# Fitting an antibody to a charged helical face and its neighbouring loops

This site on a YdhG-like domain-containing protein from Lacticaseibacillus mixes charged and greasy side chains on its helices, beside loops offering acidic groups and exposed backbone. An antibody Fv must cover the nonpolar patches while finding partners for the polar groups it shields from water.

Target: MPKKPVYRDVDDYIGHQVPAAQPLLARLRRTIHEVVPDVTESLKWGQPFFTTATQRASIAAYSGHVSLLLSQDVPAALVKDIKAAGYTAGQKRLNVKFDQEVPAELVIKLLMMEFKD

Starting design: VH: DVQLQESGPSLVKPSQTLSLTCSVTGDSEGGYIVSWIRKFPGNRLEYMGYVSSGGSTYYNPSLKSRISITRDTSKNQYYLDLNSVTTEDTATYYCANGAGTYWGQGTLVTVSA VL: DIVLTQSPATLSVTPGNSVSLSCRASQSVQLLVHWYQQKSHESPRLLIKASSFRSSGIPSRFSGSGSGTDFTLSINSVETEDFGMYFCQQLRPDGRTFGGGTKLEIK

Here is the predicted structure of the unmutated complex.
Amino acid sequence: MPKKPVYRDVDDYIGHQVPAAQPLLARLRRTIHEVVPDVTESLKWGQPFFTTATQRASIAAYSGHVSLLLSQDVPAALVKDIKAAGYTAGQKRLNVKFDQEVPAELVIKLLMMEFKD
Amino acid sequence: DVQLQESGPSLVKPSQTLSLTCSVTGDSEGGYIVSWIRKFPGNRLEYMGYVSSGGSTYYNPSLKSRISITRDTSKNQYYLDLNSVTTEDTATYYCANGAGTYWGQGTLVTVSA
Amino acid sequence: DIVLTQSPATLSVTPGNSVSLSCRASQSVQLLVHWYQQKSHESPRLLIKASSFRSSGIPSRFSGSGSGTDFTLSINSVETEDFGMYFCQQLRPDGRTFGGGTKLEIK
Repeated sequence: MPKKPVYRDVDDYIGHQVPAAQPLLARLRRTIHEVVPDVTESLKWGQPFFTTATQRASIAAYSGHVSLLLSQDVPAALVKDIKAAGYTAGQKRLNVKFDQEVPAELVIKLLMMEFKD
Repeated sequence: DVQLQESGPSLVKPSQTLSLTCSVTGDSEGGYIVSWIRKFPGNRLEYMGYVSSGGSTYYNPSLKSRISITRDTSKNQYYLDLNSVTTEDTATYYCANGAGTYWGQGTLVTVSA
Repeated sequence: DIVLTQSPATLSVTPGNSVSLSCRASQSVQLLVHWYQQKSHESPRLLIKASSFRSSGIPSRFSGSGSGTDFTLSINSVETEDFGMYFCQQLRPDGRTFGGGTKLEIK
């Protein structure tokens, strides 16, 4: 039976995830702040969101991977690069399996496309 | 548009505290990291530090014993205090957002007896 | 702390020619280098974000490349308004340090 945990903040969300997910979520969170330093953290619908006035990203853990989720579609060229690097992508997300490292340069490119001027 | 503007004294005596204000105006939702940067004679830039909207700070280690960066969110103002200044602190001081897309016009501060 | 070394310190060029400016980091910064232009009596102007992404309003003759420790700013067909100082900055939250700058001047 699924539970609806209430997290206090992004630290609390990450700390409640399975141990394999925690370092990946922490790395994604750190990279978001490096690329978009003026971003605001919050929890929305039980998961971390990173917002500016008009743009947003989120991160989440699932049973076998973590994801970076965007509000815009992943461009086809980046989907090709993601797949060539051995990762999977959805329409608006990059997936990182628990046995993979966060692909820092791909994440930076995705964030630059989402948070463009 | 977002605008940043530095204000404060243009002349400070050695051993005093240099205090500057960065006023942020325009169509901002808040949440800025505000950075302080200075440019020395000879065109060298030095990143001094930042304060986040949540109040977290970073200070350049070379300045860490002398610097304080604070904010007043109700006024949308950010403050730089640099203690115990010497003539080597003579520079043009800028504030900027974390992304570096918005900069103040800069204010020259001369440290002189 | 991460040190950024820019070379050359001064670069003389005839307008119309192309140039490349170097920025090298003492340790990897992935793509997290910005490039700024600063003309006399002006504030720095952001040219390139995250190694290769032109900031809004920047002419296409400016381009950036590199990752890890080696970064390049290229100016194709330098125009007279391009003369001035160029700085790289690394964006790791625990440093945000600037390089020493390259002065681009008329030959």

All structures and effects here are computed, and none has been confirmed by experiment. Numbering runs sequentially along each chain. Antibody residues are marked VH or VL, and unmarked residues are the target's. The parent is the best design so far, initially the starting one.

## Mutant 1

How does VH G31K with VL K49H/S56D fare?

It underperforms heavily in silico, with no reliable placement on the target. In the parent, VH Gly31 grazes Asp38, framework VL Lys49 contacts Met112 and pairs with Asp117, and VL Ser56 hydrogen-bonds to Asp117 through its backbone. Trading positive charge for negative near that aspartate may be costly.

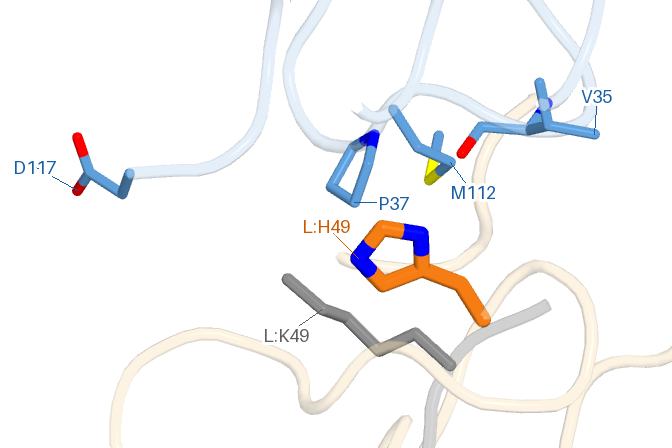
VL K49H near Met112 and Asp117, with the old side chain gray, the new one orange and target residues blue. These views use one predicted model apiece and draw its polar contacts as dashes; the text counts only contacts that most of the models share.

## Mutant 2

What follows from VH I33Y with VL L31Y/R92G?

The mutant underperforms badly in silico, and its position is uncertain. VH Ile33 normally rests on Pro37, and VL Leu31 on Glu105, Ile108 and Lys109. Tyrosines may crowd both spots, while glycine cannot keep VL Arg92's salt bridge to Glu34.

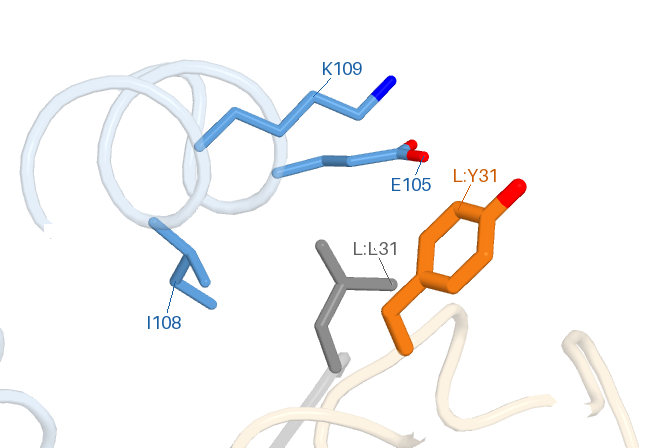
VL L31Y beside Glu105, Ile108 and Lys109.

## Mutant 3

What does VH G98L with VL L31N/K49Y/R96M do?

It greatly underperforms in silico, leaving no dependable new contacts to inspect. VH Gly98 in CDR-H3 offers Asp38 a backbone hydrogen bond, which a side chain might obstruct. The VL substitutions put a polar amide by Ile108 and remove the charges at Asp117 and near Pro37.

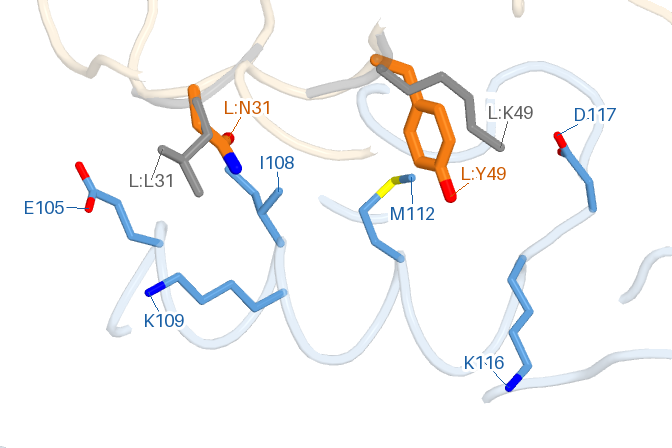
VL K49Y/L31N overlaid on the parent's pose, near Ile108, Met112 and Asp117.

## Mutant 4

How does VH G98Q with VL A50F/F53V compare?

In silico it underperforms by far, and docking is unresolved. The parent's CDR-L2 covers Met112 with small VL Ala50 and large VL Phe53. Reversing those sizes could spoil the fit, as could enlarging VH Gly98 beside Asp38.

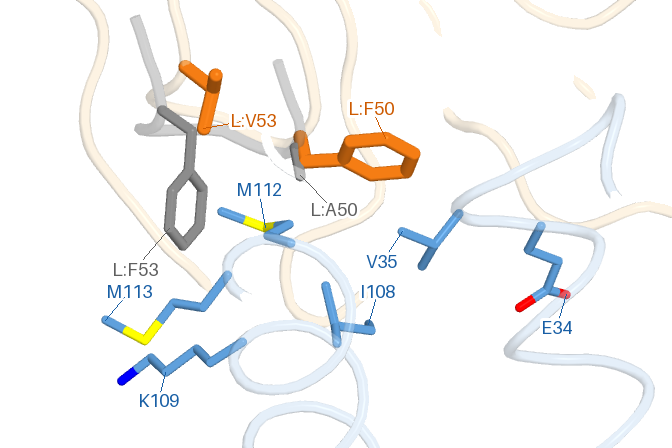
VL A50F/F53V around Lys109 and Met112.

## Mutant 5

What comes of VL L32S/S55K/R92S/R96K?

This mutant underperforms severely in silico and finds no settled orientation. Serines replace VL Leu32, which lies against Glu34 and Ile108, and VL Arg92, probably weakening the hold on Glu34 twice over. VL Ser55's hydrogen bond to Asp117 and VL Arg96's glancing contact with Pro37 are also at stake.

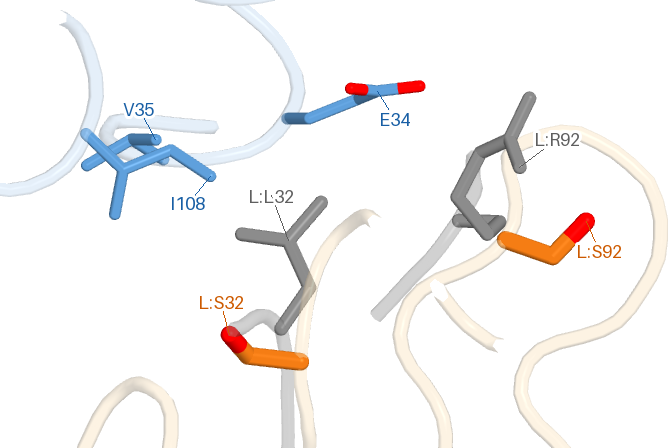
VL L32S/R92S overlaid on the parent's pose, near Glu34 and Ile108.

## Mutant 6

What happens with VH G98T and VL K49H?

The pair underperforms sharply in silico, without a trustworthy complex. Branched threonine may hinder the backbone's approach to Asp38, and mostly neutral histidine is a poor stand-in for lysine at Asp117. Either could be responsible.

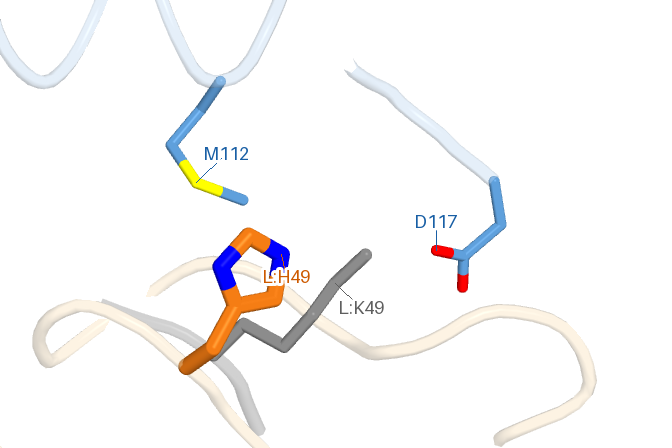
VL K49H overlaid on the parent's pose, near Met112 and Asp117.

## Mutant 7

How does VH I33Q/G98W with VL F53E/P93H perform?

It underperforms by a wide margin in silico, and the arrangement is unclear. Three nonpolar contacts turn polar: VH Ile33 on Pro37, VL Phe53 on Lys109 and Met112, and VL Pro93 on Glu34. Tryptophan may also be too bulky beside Asp38.

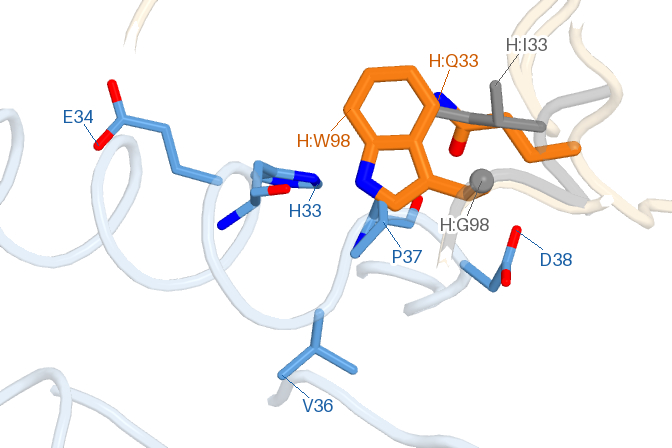
VH G98W/I33Q overlaid on the parent's pose, near Pro37 and Asp38.

## Mutant 8

What is the effect of VH I33Y with VL Q30L/K49L/S55H?

The design underperforms heavily in silico, with no credible docking. VL Gln30 only skims Arg27 and Glu105, and leucine complements neither charge. Both VL Lys49 and VL Ser55, partners of Asp117, are replaced, while tyrosine adds bulk by Pro37.

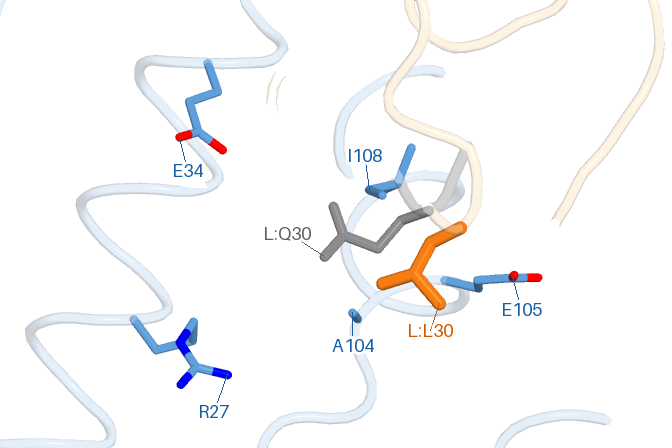
VL Q30L near Arg27, Glu105 and Ile108.

## Mutant 9

Where does VL L31S/S56W stand?

It underperforms greatly in silico and cannot be placed reliably. Serine is probably too small and polar to cover Ile108 as VL Leu31 does, and tryptophan puts a large ring where VL Ser56 sits against Asp117.

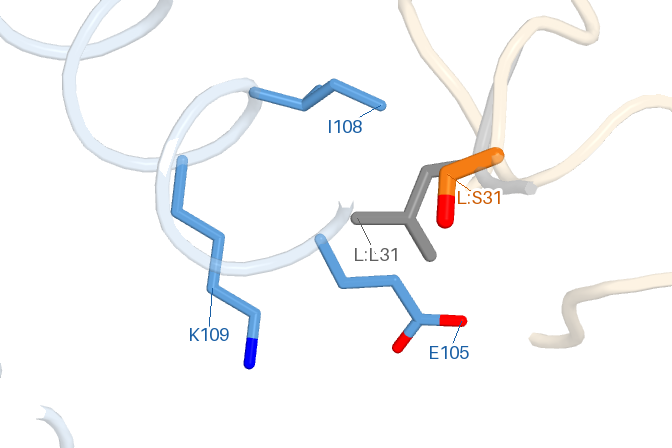
VL L31S overlaid on the parent's pose, near Glu105, Ile108 and Lys109.

## Mutant 10

How does VL L31F/F53Y/S55L turn out?

In silico it underperforms badly, with its binding geometry undetermined. The first two substitutions keep nonpolar surface for Ile108 and Met112 but alter its shape. The third removes the serine hydroxyl facing Asp117. Their separate effects are unknown.

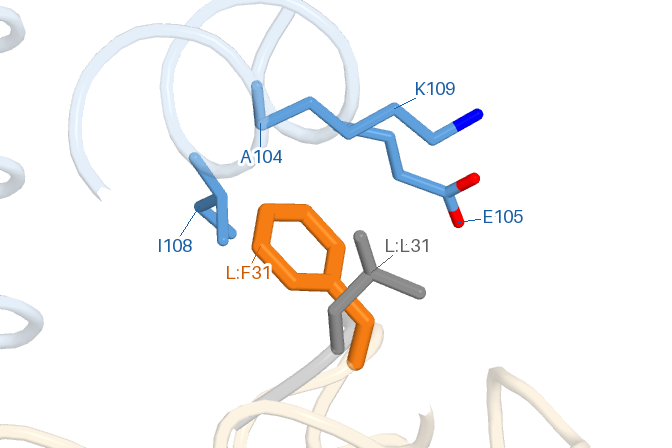
VL L31F overlaid on the parent's pose, near Glu105, Ile108 and Lys109.

## Mutant 11

What results from VH E29V/A99L with VL A50P/L91N?

The combination underperforms severely in silico and yields no convincing complex. Leucine might disturb VH Ala99's backbone bond to Asp38, and proline could distort CDR-L2 at Met112. VH Glu29's contact with Ala53 and VL Leu91's faint one with Glu34 are further unknowns.

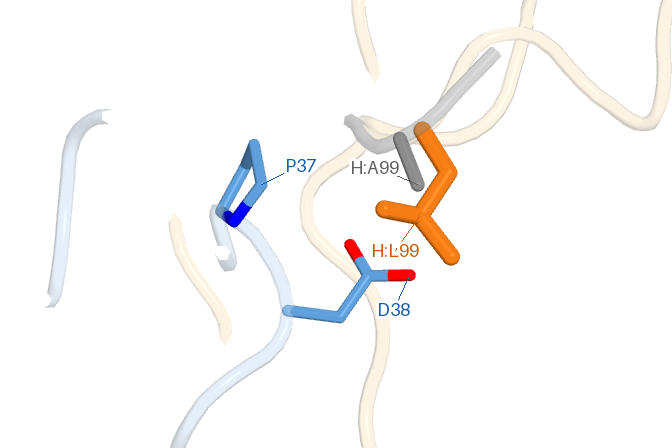
VH A99L beside Pro37 and Asp38.

## Mutant 12

How does VH E29R with VL Q30D fare?

It outperforms the parent in silico and takes its place. VH Glu29 rested on Ala53, whereas arginine hydrogen-bonds to the backbone of Asp38. VL Asp30 turns a glancing contact with Arg27 into a salt bridge. Both charges plausibly suit their surroundings, although VL Arg92 now lies near the like-charged Arg27.

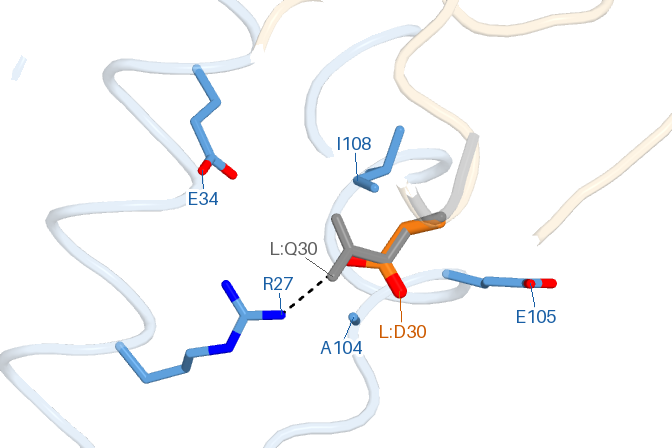
VL Q30D near Arg27 and Glu105.

## Mutant 13

What does VH I33A with VL S56K/P93S do?

This mutant outperforms in silico and becomes the parent. VH Ala33 touches Asp38 instead of Pro37. VH Asn97 now nestles against Asp38 and VH Ser53 bonds to Val39's backbone, suggesting that less bulk allows a closer approach. VL Lys56 keeps serine's contacts with Asp117 while adding a complementary charge. VL Ser93 gives up proline's contact with Glu34 and merely brushes Arg30.

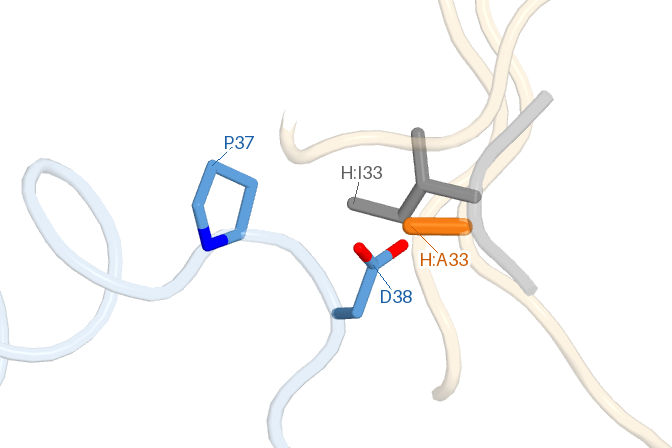
VH I33A beside Pro37 and Asp38.

## Mutant 14

What follows from VH Y32Q/A99N with VL R92K?

It underperforms in silico. VH Gln32, like the tyrosine, only grazes Asp38. VH Asn99 lacks alanine's backbone bond to that residue, and VH Arg29 and VH Asn97 lose their bonds there too. VL Lys92 gains a backbone bond with Arg30 but drops the Glu34 salt bridge, so charge alone seems insufficient.

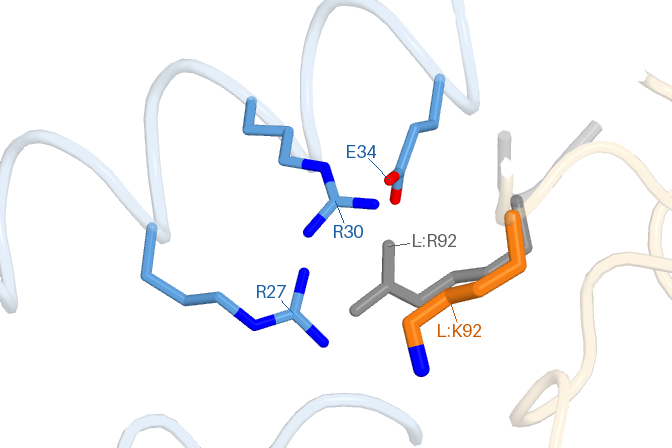
VL R92K among Arg27, Arg30 and Glu34.

## Mutant 15

How does VH R29K/G98M with VL F53V compare?

The parent stays, as this mutant underperforms in silico. VH Lys29 loses arginine's bond to Asp38. VH Met98 leans on Pro37, but the backbone bonds from VH positions 98 and 99 to Asp38 disappear. VL Val53 reaches Met112 but not Lys109. The new packing apparently cannot repay these losses.

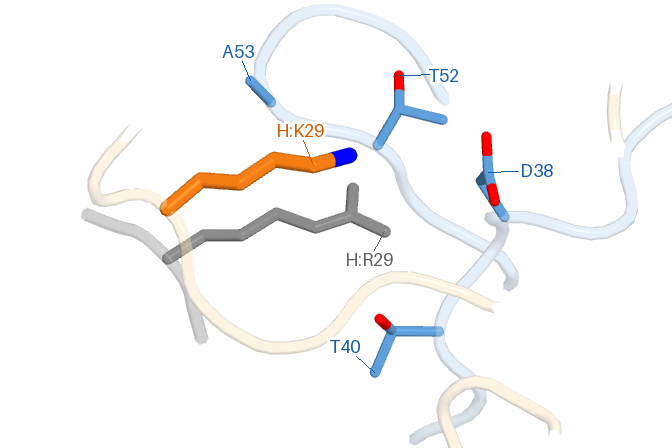
VH R29K near Asp38 and Ala53.

## Mutant 16

What comes of VH A33G with VL K49Q/R92P/S93G?

It underperforms by far in silico. VL Gln49 still touches Met112, but the salt bridges to Asp117 and Glu34 both vanish, and VL Gly93 has no lasting contact. VH Gly33 gains a backbone bond to Asp38, probably outweighed by those losses and by the broken bonds of VH Arg29 and VH Ser53.

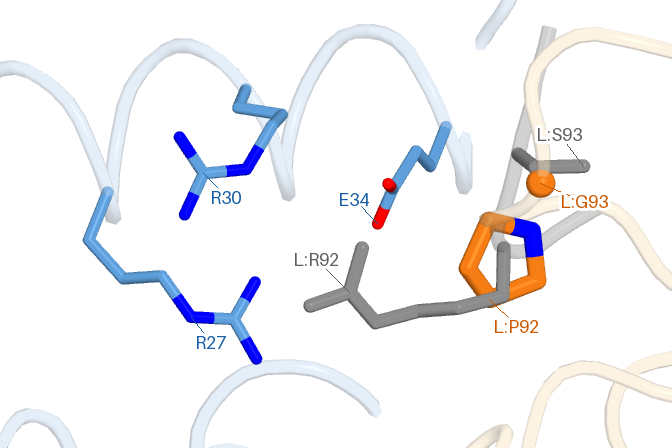
VL R92P/S93G near Arg27, Arg30 and Glu34.

## Mutant 17

What happens with VH S53Y/A99N/T101N and VL L91G?

The mutant outperforms in silico and is carried forward. VH Asn99 keeps alanine's backbone bond to Asp38 and adds bonds to its side chain and backbone. The same substitution did not do so in mutant 14, so context appears to matter. VH Tyr53 trades serine's bonds to the target backbone for packing on Thr40.

VH Asn101 newly skims Asp117, and VL Gly91, like leucine, hardly meets Glu34. VL Arg96 settles on Pro37, while VL Lys49 exchanges its salt bridge for a bond to Val35's backbone.

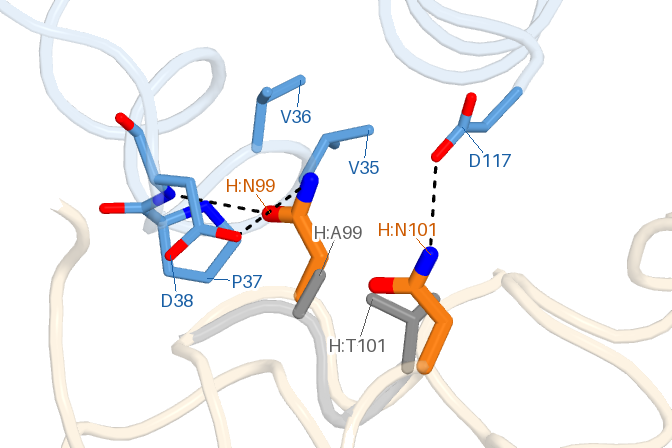
VH A99N/T101N near Pro37, Asp38 and Asp117.

## Mutant 18

How does VL F53L/K56E perform?

It underperforms sharply in silico. VL Leu53 keeps Met112 but shifts from Lys109 to Lys116. VL Glu56 replaces lysine with a negative charge beside Asp117, where repulsion is likely. VL Lys49's bond to Val35 and VL Arg96's contact with Pro37 also go.

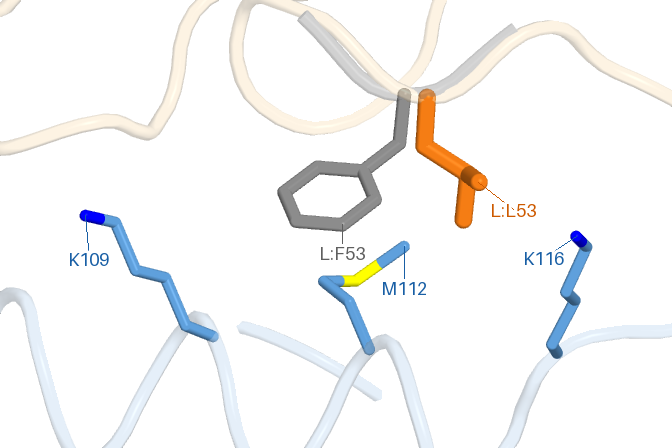
VL F53L near Lys109, Met112 and Lys116.

## The final design

Mutant 17 is the best overall, far outperforming the start in silico with a confidently predicted interface. It carries VH E29R/I33A/S53Y/A99N/T101N and VL Q30D/S56K/L91G/P93S.

Final design: VH: DVQLQESGPSLVKPSQTLSLTCSVTGDSRGGYAVSWIRKFPGNRLEYMGYVSYGGSTYYNPSLKSRISITRDTSKNQYYLDLNSVTTEDTATYYCANGNGNYWGQGTLVTVSA VL: DIVLTQSPATLSVTPGNSVSLSCRASQSVDLLVHWYQQKSHESPRLLIKASSFRSKGIPSRFSGSGSGTDFTLSINSVETEDFGMYFCQQGRSDGRTFGGGTKLEIK

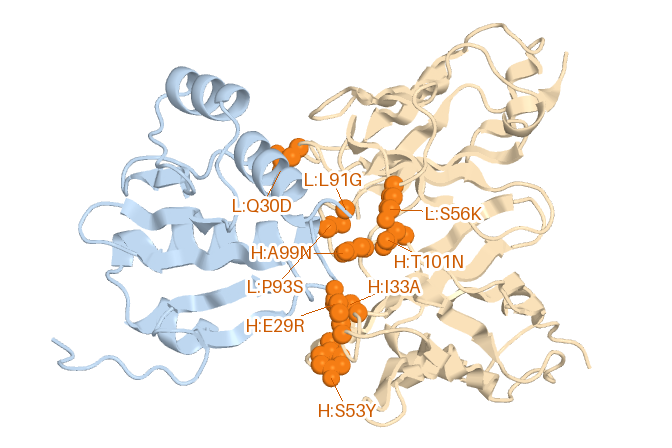
The final complex, with the target pale blue, the binder pale orange and side chains that differ from the start as orange spheres.

## What this target wants

Every mutant combines substitutions, so individual preferences are inferences. Around Asp38, the predictions favor hydrogen bonding from VH Arg29, Asn97 and Asn99, with small VH Ala33 and Gly98 letting the backbone approach. VH Tyr53 covers nearby Thr40.

On the helices, they favor nonpolar VL Leu31 and Leu32 over Ile108, and small VL Ala50 with aromatic VL Phe53 over Met112. Around these go complementary charges: VL Asp30 for Arg27, VL Arg92 for Glu34 and VL Lys56 near Asp117. VL Lys49 serves both Met112 and Val35's backbone.

The predictions disfavor an acid beside Asp117 and bulk at VH position 33. Every mutant replacing VH Gly98 or VL Leu31, Lys49, Phe53 or Arg92 underperforms in silico, so these are the residues to preserve.